# Design review: an antibody Fv against a helix-turn-helix transcriptional regulator

The target, a helix-turn-helix transcriptional regulator from Alphaproteobacteria (possibly a single domain of it): MDIEFEKLGTDKVVINLDDFEDMLDALAFDRAAVAAHGEAFPFEIAERLLAGENPVRVYRTYRNMTQTTLASQIGLSQAAIAEIESGRKMGSTASLKKIAQALNVDLDDLV

The starting Fv: VH: QVQLTESGPGLVAPSQSLSITCTVSGFSLTSHYVHWVRQPPGKGLEWLVVILPDGSTYYNSALKSRLSISKDNSKSQVFLKMNSLQTDDTAMYYCARSLSRDYWGQGTTLTVSS VL: DIELTQSPATLSVTPGDSVSLSCRASQSVSNYLHWYQQKSHESPRLLIKYASTLASGIPSRFSGSGSGTDFTLSINSVETEDFGMYFCQQNYDIPYTFGGGTKLEIK

Backbone model:
Amino acid sequence: MDIEFEKLGTDKVVINLDDFEDMLDALAFDRAAVAAHGEAFPFEIAERLLAGENPVRVYRTYRNMTQTTLASQIGLSQAAIAEIESGRKMGSTASLKKIAQALNVDLDDLV
Amino acid sequence: QVQLTESGPGLVAPSQSLSITCTVSGFSLTSHYVHWVRQPPGKGLEWLVVILPDGSTYYNSALKSRLSISKDNSKSQVFLKMNSLQTDDTAMYYCARSLSRDYWGQGTTLTVSS
Amino acid sequence: DIELTQSPATLSVTPGDSVSLSCRASQSVSNYLHWYQQKSHESPRLLIKYASTLASGIPSRFSGSGSGTDFTLSINSVETEDFGMYFCQQNYDIPYTFGGGTKLEIK
């Protein structure tokens, strides 16, 4: 954020009004993004999901995790993860909650 | 002078995909946010998505599974894509640099009808 | 999502009347509440930012007040160019949301 300013007296500055308003908008957004627990994902992630790729696979690979690593963290077999990612199995609600926690995403992101 | 201009297909059949372009001038996409907002006929406004200078994106969760936003900084263009269109996606679509200021495009109408 | 409820849905007045429009948030939005005017076939126009700050170029007959959950847009001595739709908008939480609007129309 490149903001030019001039000092005015001992405790004030003069800045361009557009720059000040841009700064306020950015601060408001940053505060809202933190409050939402939202991680910003690269737009390529949304493109993979729109192309129909399984969400567990999309977020697992984004986290640089193998199926084996994910499975071991939540007490499932690698085969169980593979079945969920292929669409052969739906996954229980309990399993999807553990997957969401391990991948640090919302459960809604996986369904 | 800051200007945003939307362009899109106008009429699209249900189940197809939408692609709308926002072309900007008077500012750089490397230093400013761009939002997409829509307004169904006779109804209120709905915030859709924002793309940040660094390419990070935040989506309205109700539409996240169907939306994608991207940009080309060198062409000064922002792209909105939406899949699986339905008749209730019929709306005026706006791009805006800031929602707390008057940097909105004129909007482009999308009609989803068979 | 933060729901913004505007009332009344329609307000019919004679030019010269003073009016107040209400916006109520489902949870606190602090002062992150803004007011827009929209005339037929136009993009929204910012009137009030951060609850009470008049936007550049907006006549002083417009004013805003409130914080937290209850906000008011006031128009002192309505003029003929003021008829149209009025929306509130919050940027406290993602997703940003808008109120359903109040139509200000001539009686």

Binder residues are labelled HC (heavy chain) or LC (light chain), and target residues carry no chain label. Numbering runs sequentially along each chain. All structures and outcomes here are predictions from a structural model, and none has been verified by experiment.

The site begins with an acidic helical stretch, where D18, E21, D22 and D25 meet CDR-H3, HC H32 and LC K49. Further along, the surface turns nonpolar, and F29 is surrounded by HC Y33, HC V50, HC L52, HC Y58, LC I94 and LC Y96. Beyond that, CDR-H2 follows the loop at A40 and F41, while the HC framework reaches F43, A46, L50 and D109. The starting Fv serves as the current lead until a mutant improves on it.

## HC S98L/R101N

Here is what HC S98L/R101N does to this binder: it leaves predicted affinity about the same. In CDR-H3, HC L98 gives up the serine's hydrogen bond to D25, and HC N101 rests against D18 without the arginine's salt bridges to D18 and D22. New hydrogen bonds to D25 from LC Y50 and the HC S100 backbone may compensate. Neither mutation is kept.

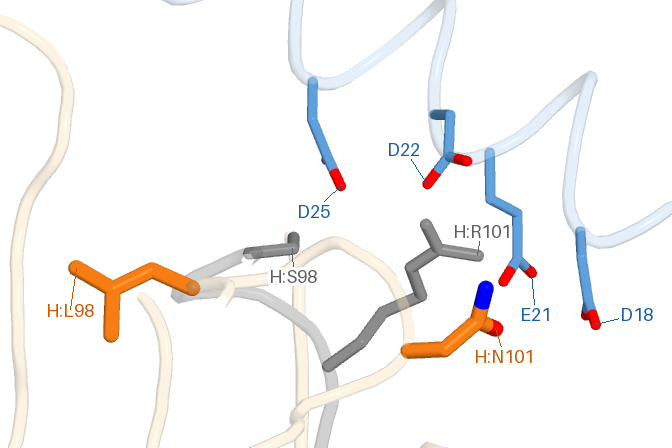
HC S98L/R101N beside D18, E21, D22 and D25, with old side chains in gray, new ones in orange and target residues in blue. The close-ups each come from a single predicted structure, whose polar contacts are dashed; the text counts only contacts that most of the models share.

## HC Y33L and LC N91S

For HC Y33L with LC N91S, the predicted effect on binding is unfavorable. In the current lead, HC Y33 of CDR-H1 lies against A26 and F29, while LC N91 of CDR-L3 only grazes A28, R31 and A32. The mutant cannot be placed reliably on the target, so its contacts offer no explanation. Both mutations are dropped.

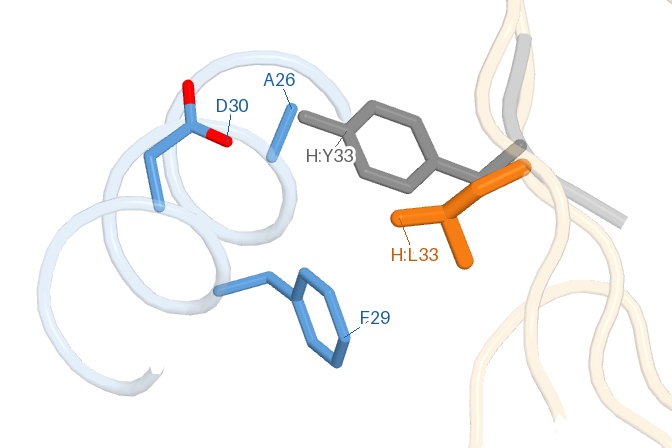
HC Y33L with target residues A26, F29 and D30.

## HC S56F and LC D93V

HC S56F with LC D93V is predicted to improve binding greatly. HC S56 in CDR-H2 hardly reaches A40, whereas phenylalanine covers A40, F41 and P42. In CDR-L3, an aspartate at the edge of R31 and A32 becomes a valine against A35 and A36.

Both mutations put nonpolar side chains on nonpolar surface, which plausibly explains the gain, although their shares cannot be separated. Salt bridges also form from HC R97 to D18 and from HC R101 to E21, and LC I94 gains a backbone hydrogen bond with A32. This mutant becomes the current lead.

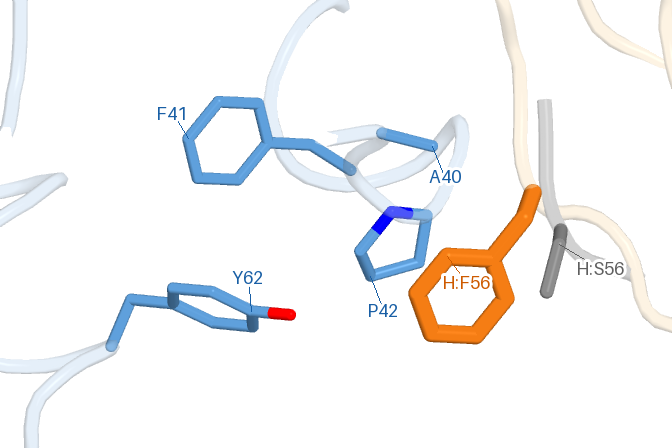
HC S56F with target residues A40, F41, P42 and Y62.

## HC Y33A and LC Y50A

HC Y33A with LC Y50A sharply lowers predicted affinity. Alanine removes both the HC ring that meets A26 and F29 and the CDR-L2 ring that skims L24, D25 and A28. Losing so much surface at once may be the cause, but the mutant has no dependable pose in which to check this. The current lead stands.

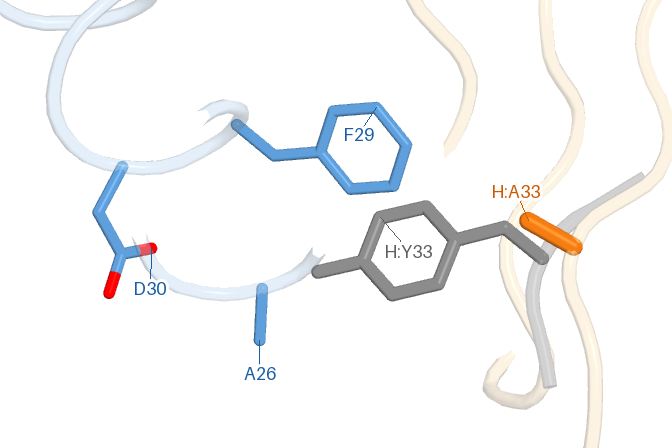
HC Y33A near A26, F29 and D30 of the target.

## HC S31K and LC K49N

The computed call on HC S31K with LC K49N is neutral. HC position 31 in CDR-H1 trades a glancing contact with M1 for one with D2. The framework residue LC K49 loses its salt bridge to E21, and the asparagine finds no lasting partner, which suggests that this bridge is dispensable. The pair is not carried forward.

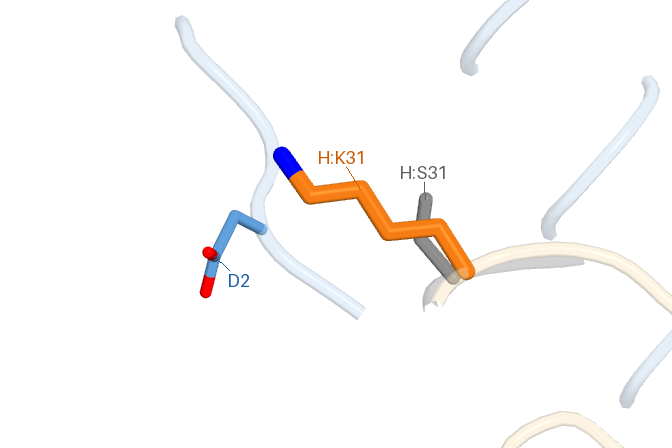
HC S31K and target residue D2.

## HC R101H/Y103N

HC R101H/Y103N is expected to make little difference to binding. The arginine's salt bridges to D18, E21 and D22 give way to histidine hydrogen bonds with the same three residues, while HC N103 loses the tyrosine's hydrogen bond to D18. As with asparagine earlier, a polar side chain seems sufficient at HC position 101. The current lead is unchanged.

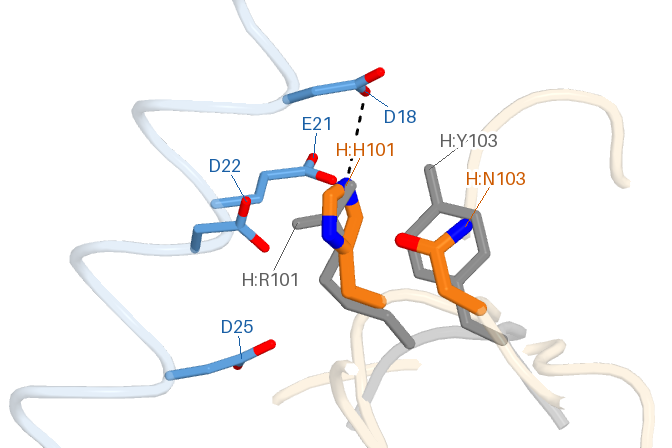
HC R101H/Y103N with target residues D18, E21, D22 and D25.

## HC Y58I and LC Y32N

HC Y58I with LC Y32N lowers the modelled affinity. HC Y58 in CDR-H2 spans F29, A33 and A40, and isoleucine lets go of A33. LC Y32 in CDR-L1 lies on A28 and R31, whereas asparagine only brushes A28. The smaller side chains probably cover the helix less well, though either could be responsible. Neither is retained.

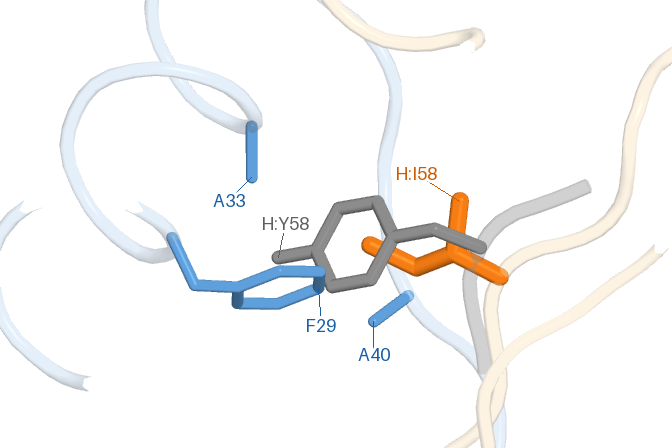
HC Y58I alongside target residues F29, A33 and A40.

## HC F56W and LC I94L

The prediction for HC F56W with LC I94L is unfavorable. Tryptophan meets A40, F41 and P42 just as phenylalanine does. Leucine in CDR-L3 keeps F29, A32 and A33 but loses A36, and LC Y96 comes away from F29. The altered branching may loosen the local packing, or the larger ring may carry a cost of its own. The mutant is set aside.

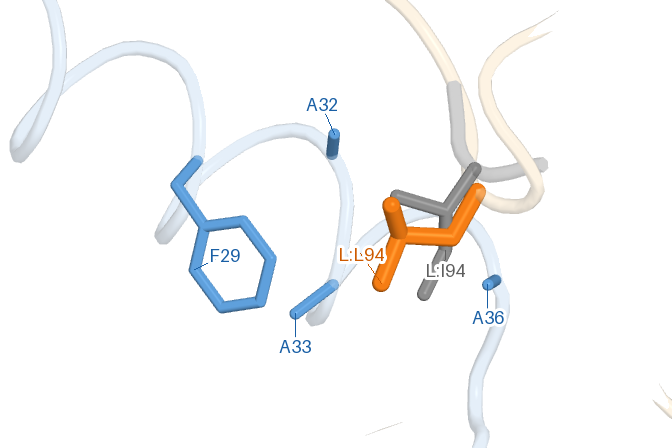
LC I94L with target residues F29, A32, A33 and A36.

## HC G55M/Y58V

HC G55M/Y58V is predicted to impair binding severely. In the current lead, HC G55 makes a backbone hydrogen bond with F43, and HC Y58 covers F29, A33 and A40. Methionine may disfavor a loop shape that glycine allows, and valine is much shorter than tyrosine. Both ideas are conjecture, since no reliable complex emerges for this mutant. The current lead stays.

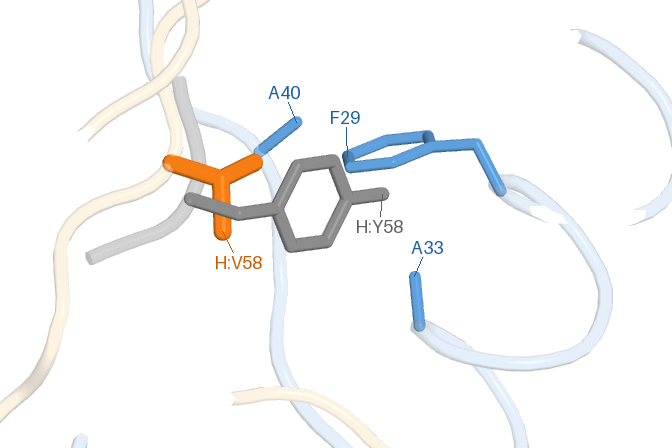
HC Y58V near target residues F29, A33 and A40.

## HC S31F/F56W

HC S31F/F56W lowers predicted affinity and is not kept. HC F31 makes fuller contact with M1 than serine does, and HC W56 still covers A40, F41 and P42, so the contacts do not account for the decline. Both mutants containing HC F56W fare worse, which hints that phenylalanine fits better, although tryptophan is never tested alone.

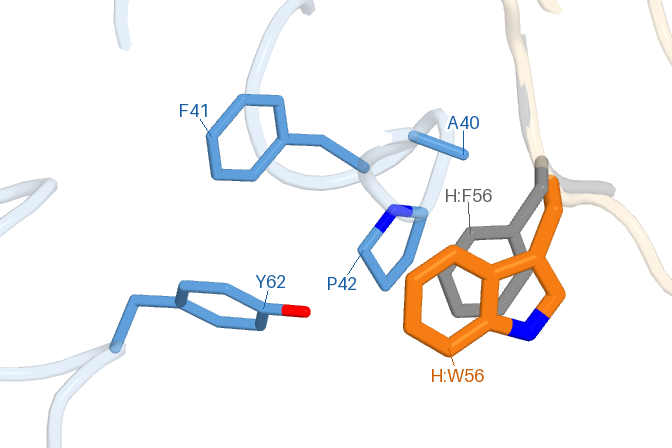
HC F56W with target residues A40, F41, P42 and Y62.

## HC Y33T/R97K

For HC Y33T/R97K, the computed verdict is neutral. Threonine keeps F29 but loses A26, and lysine in CDR-H3 keeps the salt bridge to D22 but loses the one to D18. An aromatic ring thus appears unnecessary at HC position 33, and the earlier losses with leucine and alanine may owe something to their LC partner mutations. The current lead remains in place.

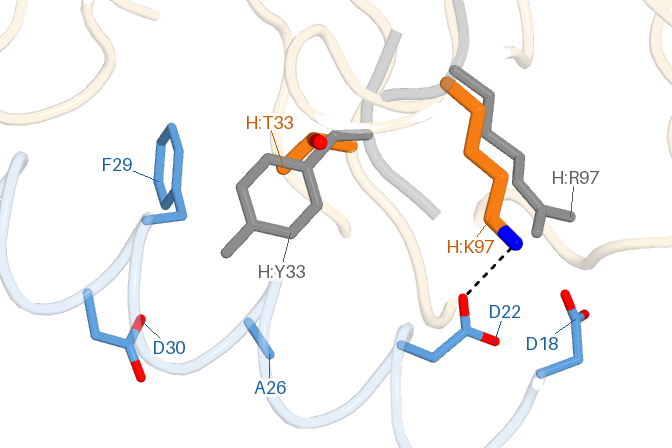
HC Y33T/R97K with target residues D18, D22, A26, F29 and D30.

## HC L52S/T57L

HC L52S/T57L, both in CDR-H2, is expected to improve binding. Serine gives up the leucine's contact with F29. HC L57 loses the threonine's side-chain hydrogen bond to F41, but preserves the backbone one and still lies against F43. In the framework, HC K81 gains a salt bridge with E47 and HC N83 reaches L50, while HC R97 and HC Y103 lose their bonds to D18.

Leucine may suit the nonpolar F43 better, or the binder may settle toward the helix bearing E47. Neither mutation can be credited alone, and both enter the current lead.

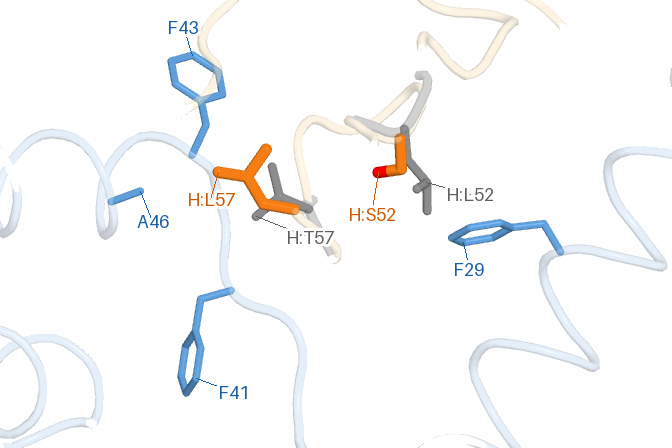
HC L52S/T57L with target residues F29, F41, F43 and A46.

## HC Y33N and LC Y96F

HC Y33N with LC Y96F raises predicted affinity. Asparagine maintains the contact with F29, and LC F96 in CDR-L3 meets A32 as well as F29. Removing a hydroxyl may suit this nonpolar patch, but LC I94 also loses F29 and A33, so the contacts explain the gain only partly, and either mutation could drive it. This mutant becomes the current lead.

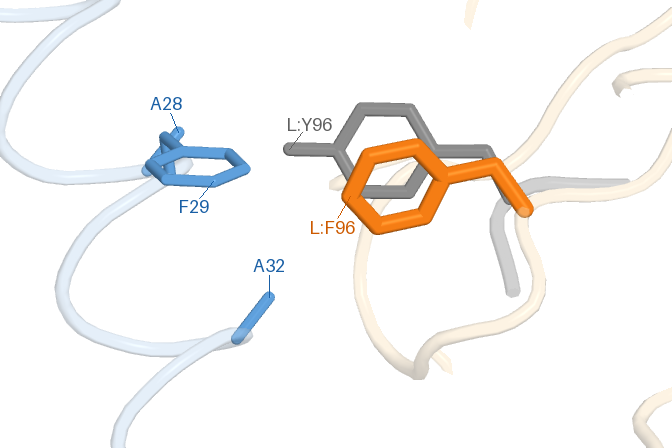
LC Y96F beside target residues A28, F29 and A32.

## HC S52W/Y58M

The modelled effect of HC S52W/Y58M on binding is strongly unfavorable. HC S52 sits at the fringe of F29, where tryptophan may be too bulky, and methionine replaces the flat ring lying across F29, A33 and A40. The mutant's pose is too uncertain to confirm either cause. Both mutations are discarded.

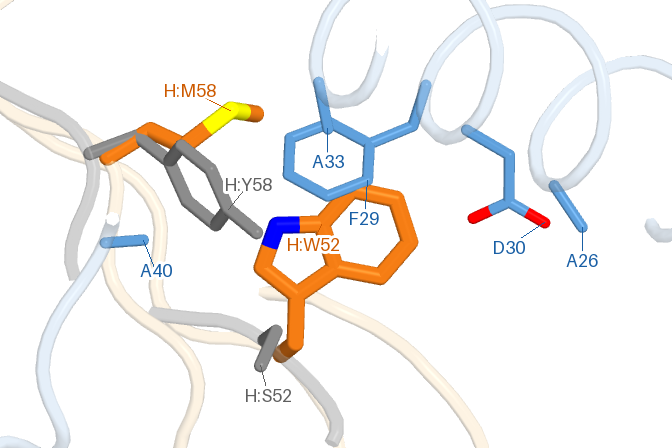
HC S52W/Y58M laid onto the current lead's pose, with target residues A26, F29, D30, A33 and A40.

## LC Y32V/F96V

LC Y32V/F96V is predicted to weaken binding greatly. LC Y32 covers A28 and R31, and LC F96 covers F29 and A32, but neither valine holds a steady contact. LC I94 regains F29, apparently without making up the loss. Valine is probably too short to reach the helix from these positions, and the current lead is retained.

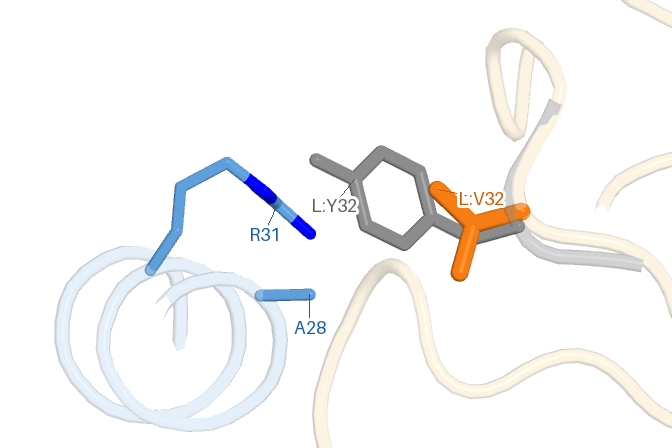
LC Y32V with target residues A28 and R31.

## The final design

The best design carries HC Y33N/L52S/S56F/T57L and LC D93V/Y96F. It is predicted to bind far better than the starting Fv, and its interface is modelled with confidence.

Its sequence: VH: QVQLTESGPGLVAPSQSLSITCTVSGFSLTSHNVHWVRQPPGKGLEWLVVISPDGFLYYNSALKSRLSISKDNSKSQVFLKMNSLQTDDTAMYYCARSLSRDYWGQGTTLTVSS VL: DIELTQSPATLSVTPGDSVSLSCRASQSVSNYLHWYQQKSHESPRLLIKYASTLASGIPSRFSGSGSGTDFTLSINSVETEDFGMYFCQQNYVIPFTFGGGTKLEIK

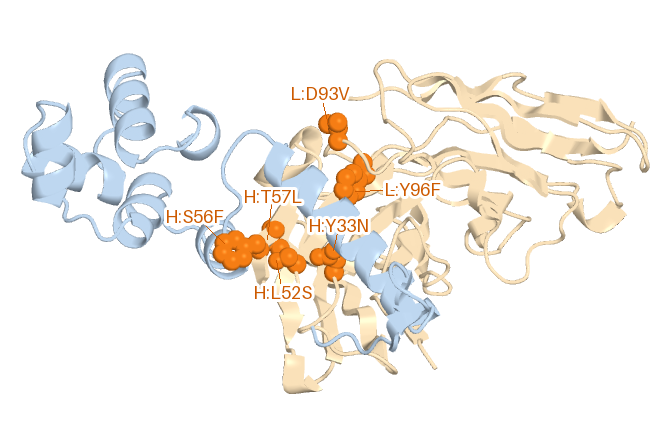
The final complex, with the target in pale blue, the binder in pale orange and side chains that differ from the start as orange spheres.

## What this target wants from a binder

The predictions favor nonpolar coverage from A28 to F43, although every mutant carries two mutations, so single-position preferences are inferred. CDR-H2 does best with HC F56 over A40, F41 and P42, HC L57 against F43, and HC Y58 across F29, A33 and A40. Backbone hydrogen bonds from HC G55 and HC L57 tie it to the target. The favored light chain has rings at LC Y32 and LC F96 and branched aliphatic side chains at LC V93 and LC I94. Smaller polar residues can serve at HC positions 33 and 52.

The acidic stretch appears more forgiving. The final design meets it with salt bridges from HC R97, HC R101 and LC K49 and hydrogen bonds from HC S98 and HC S100. Mutants that trade away some of these bonds show little predicted change, so polar partners seem to matter more than any one charge pair.

The predictions argue against replacing HC Y58 or LC Y32, since every mutant that does so fares worse. They also discourage tryptophan at HC position 56 and, more tentatively, bulk at HC positions 52 and 55, valine at LC position 96, and cutting two interface rings down to small side chains at once.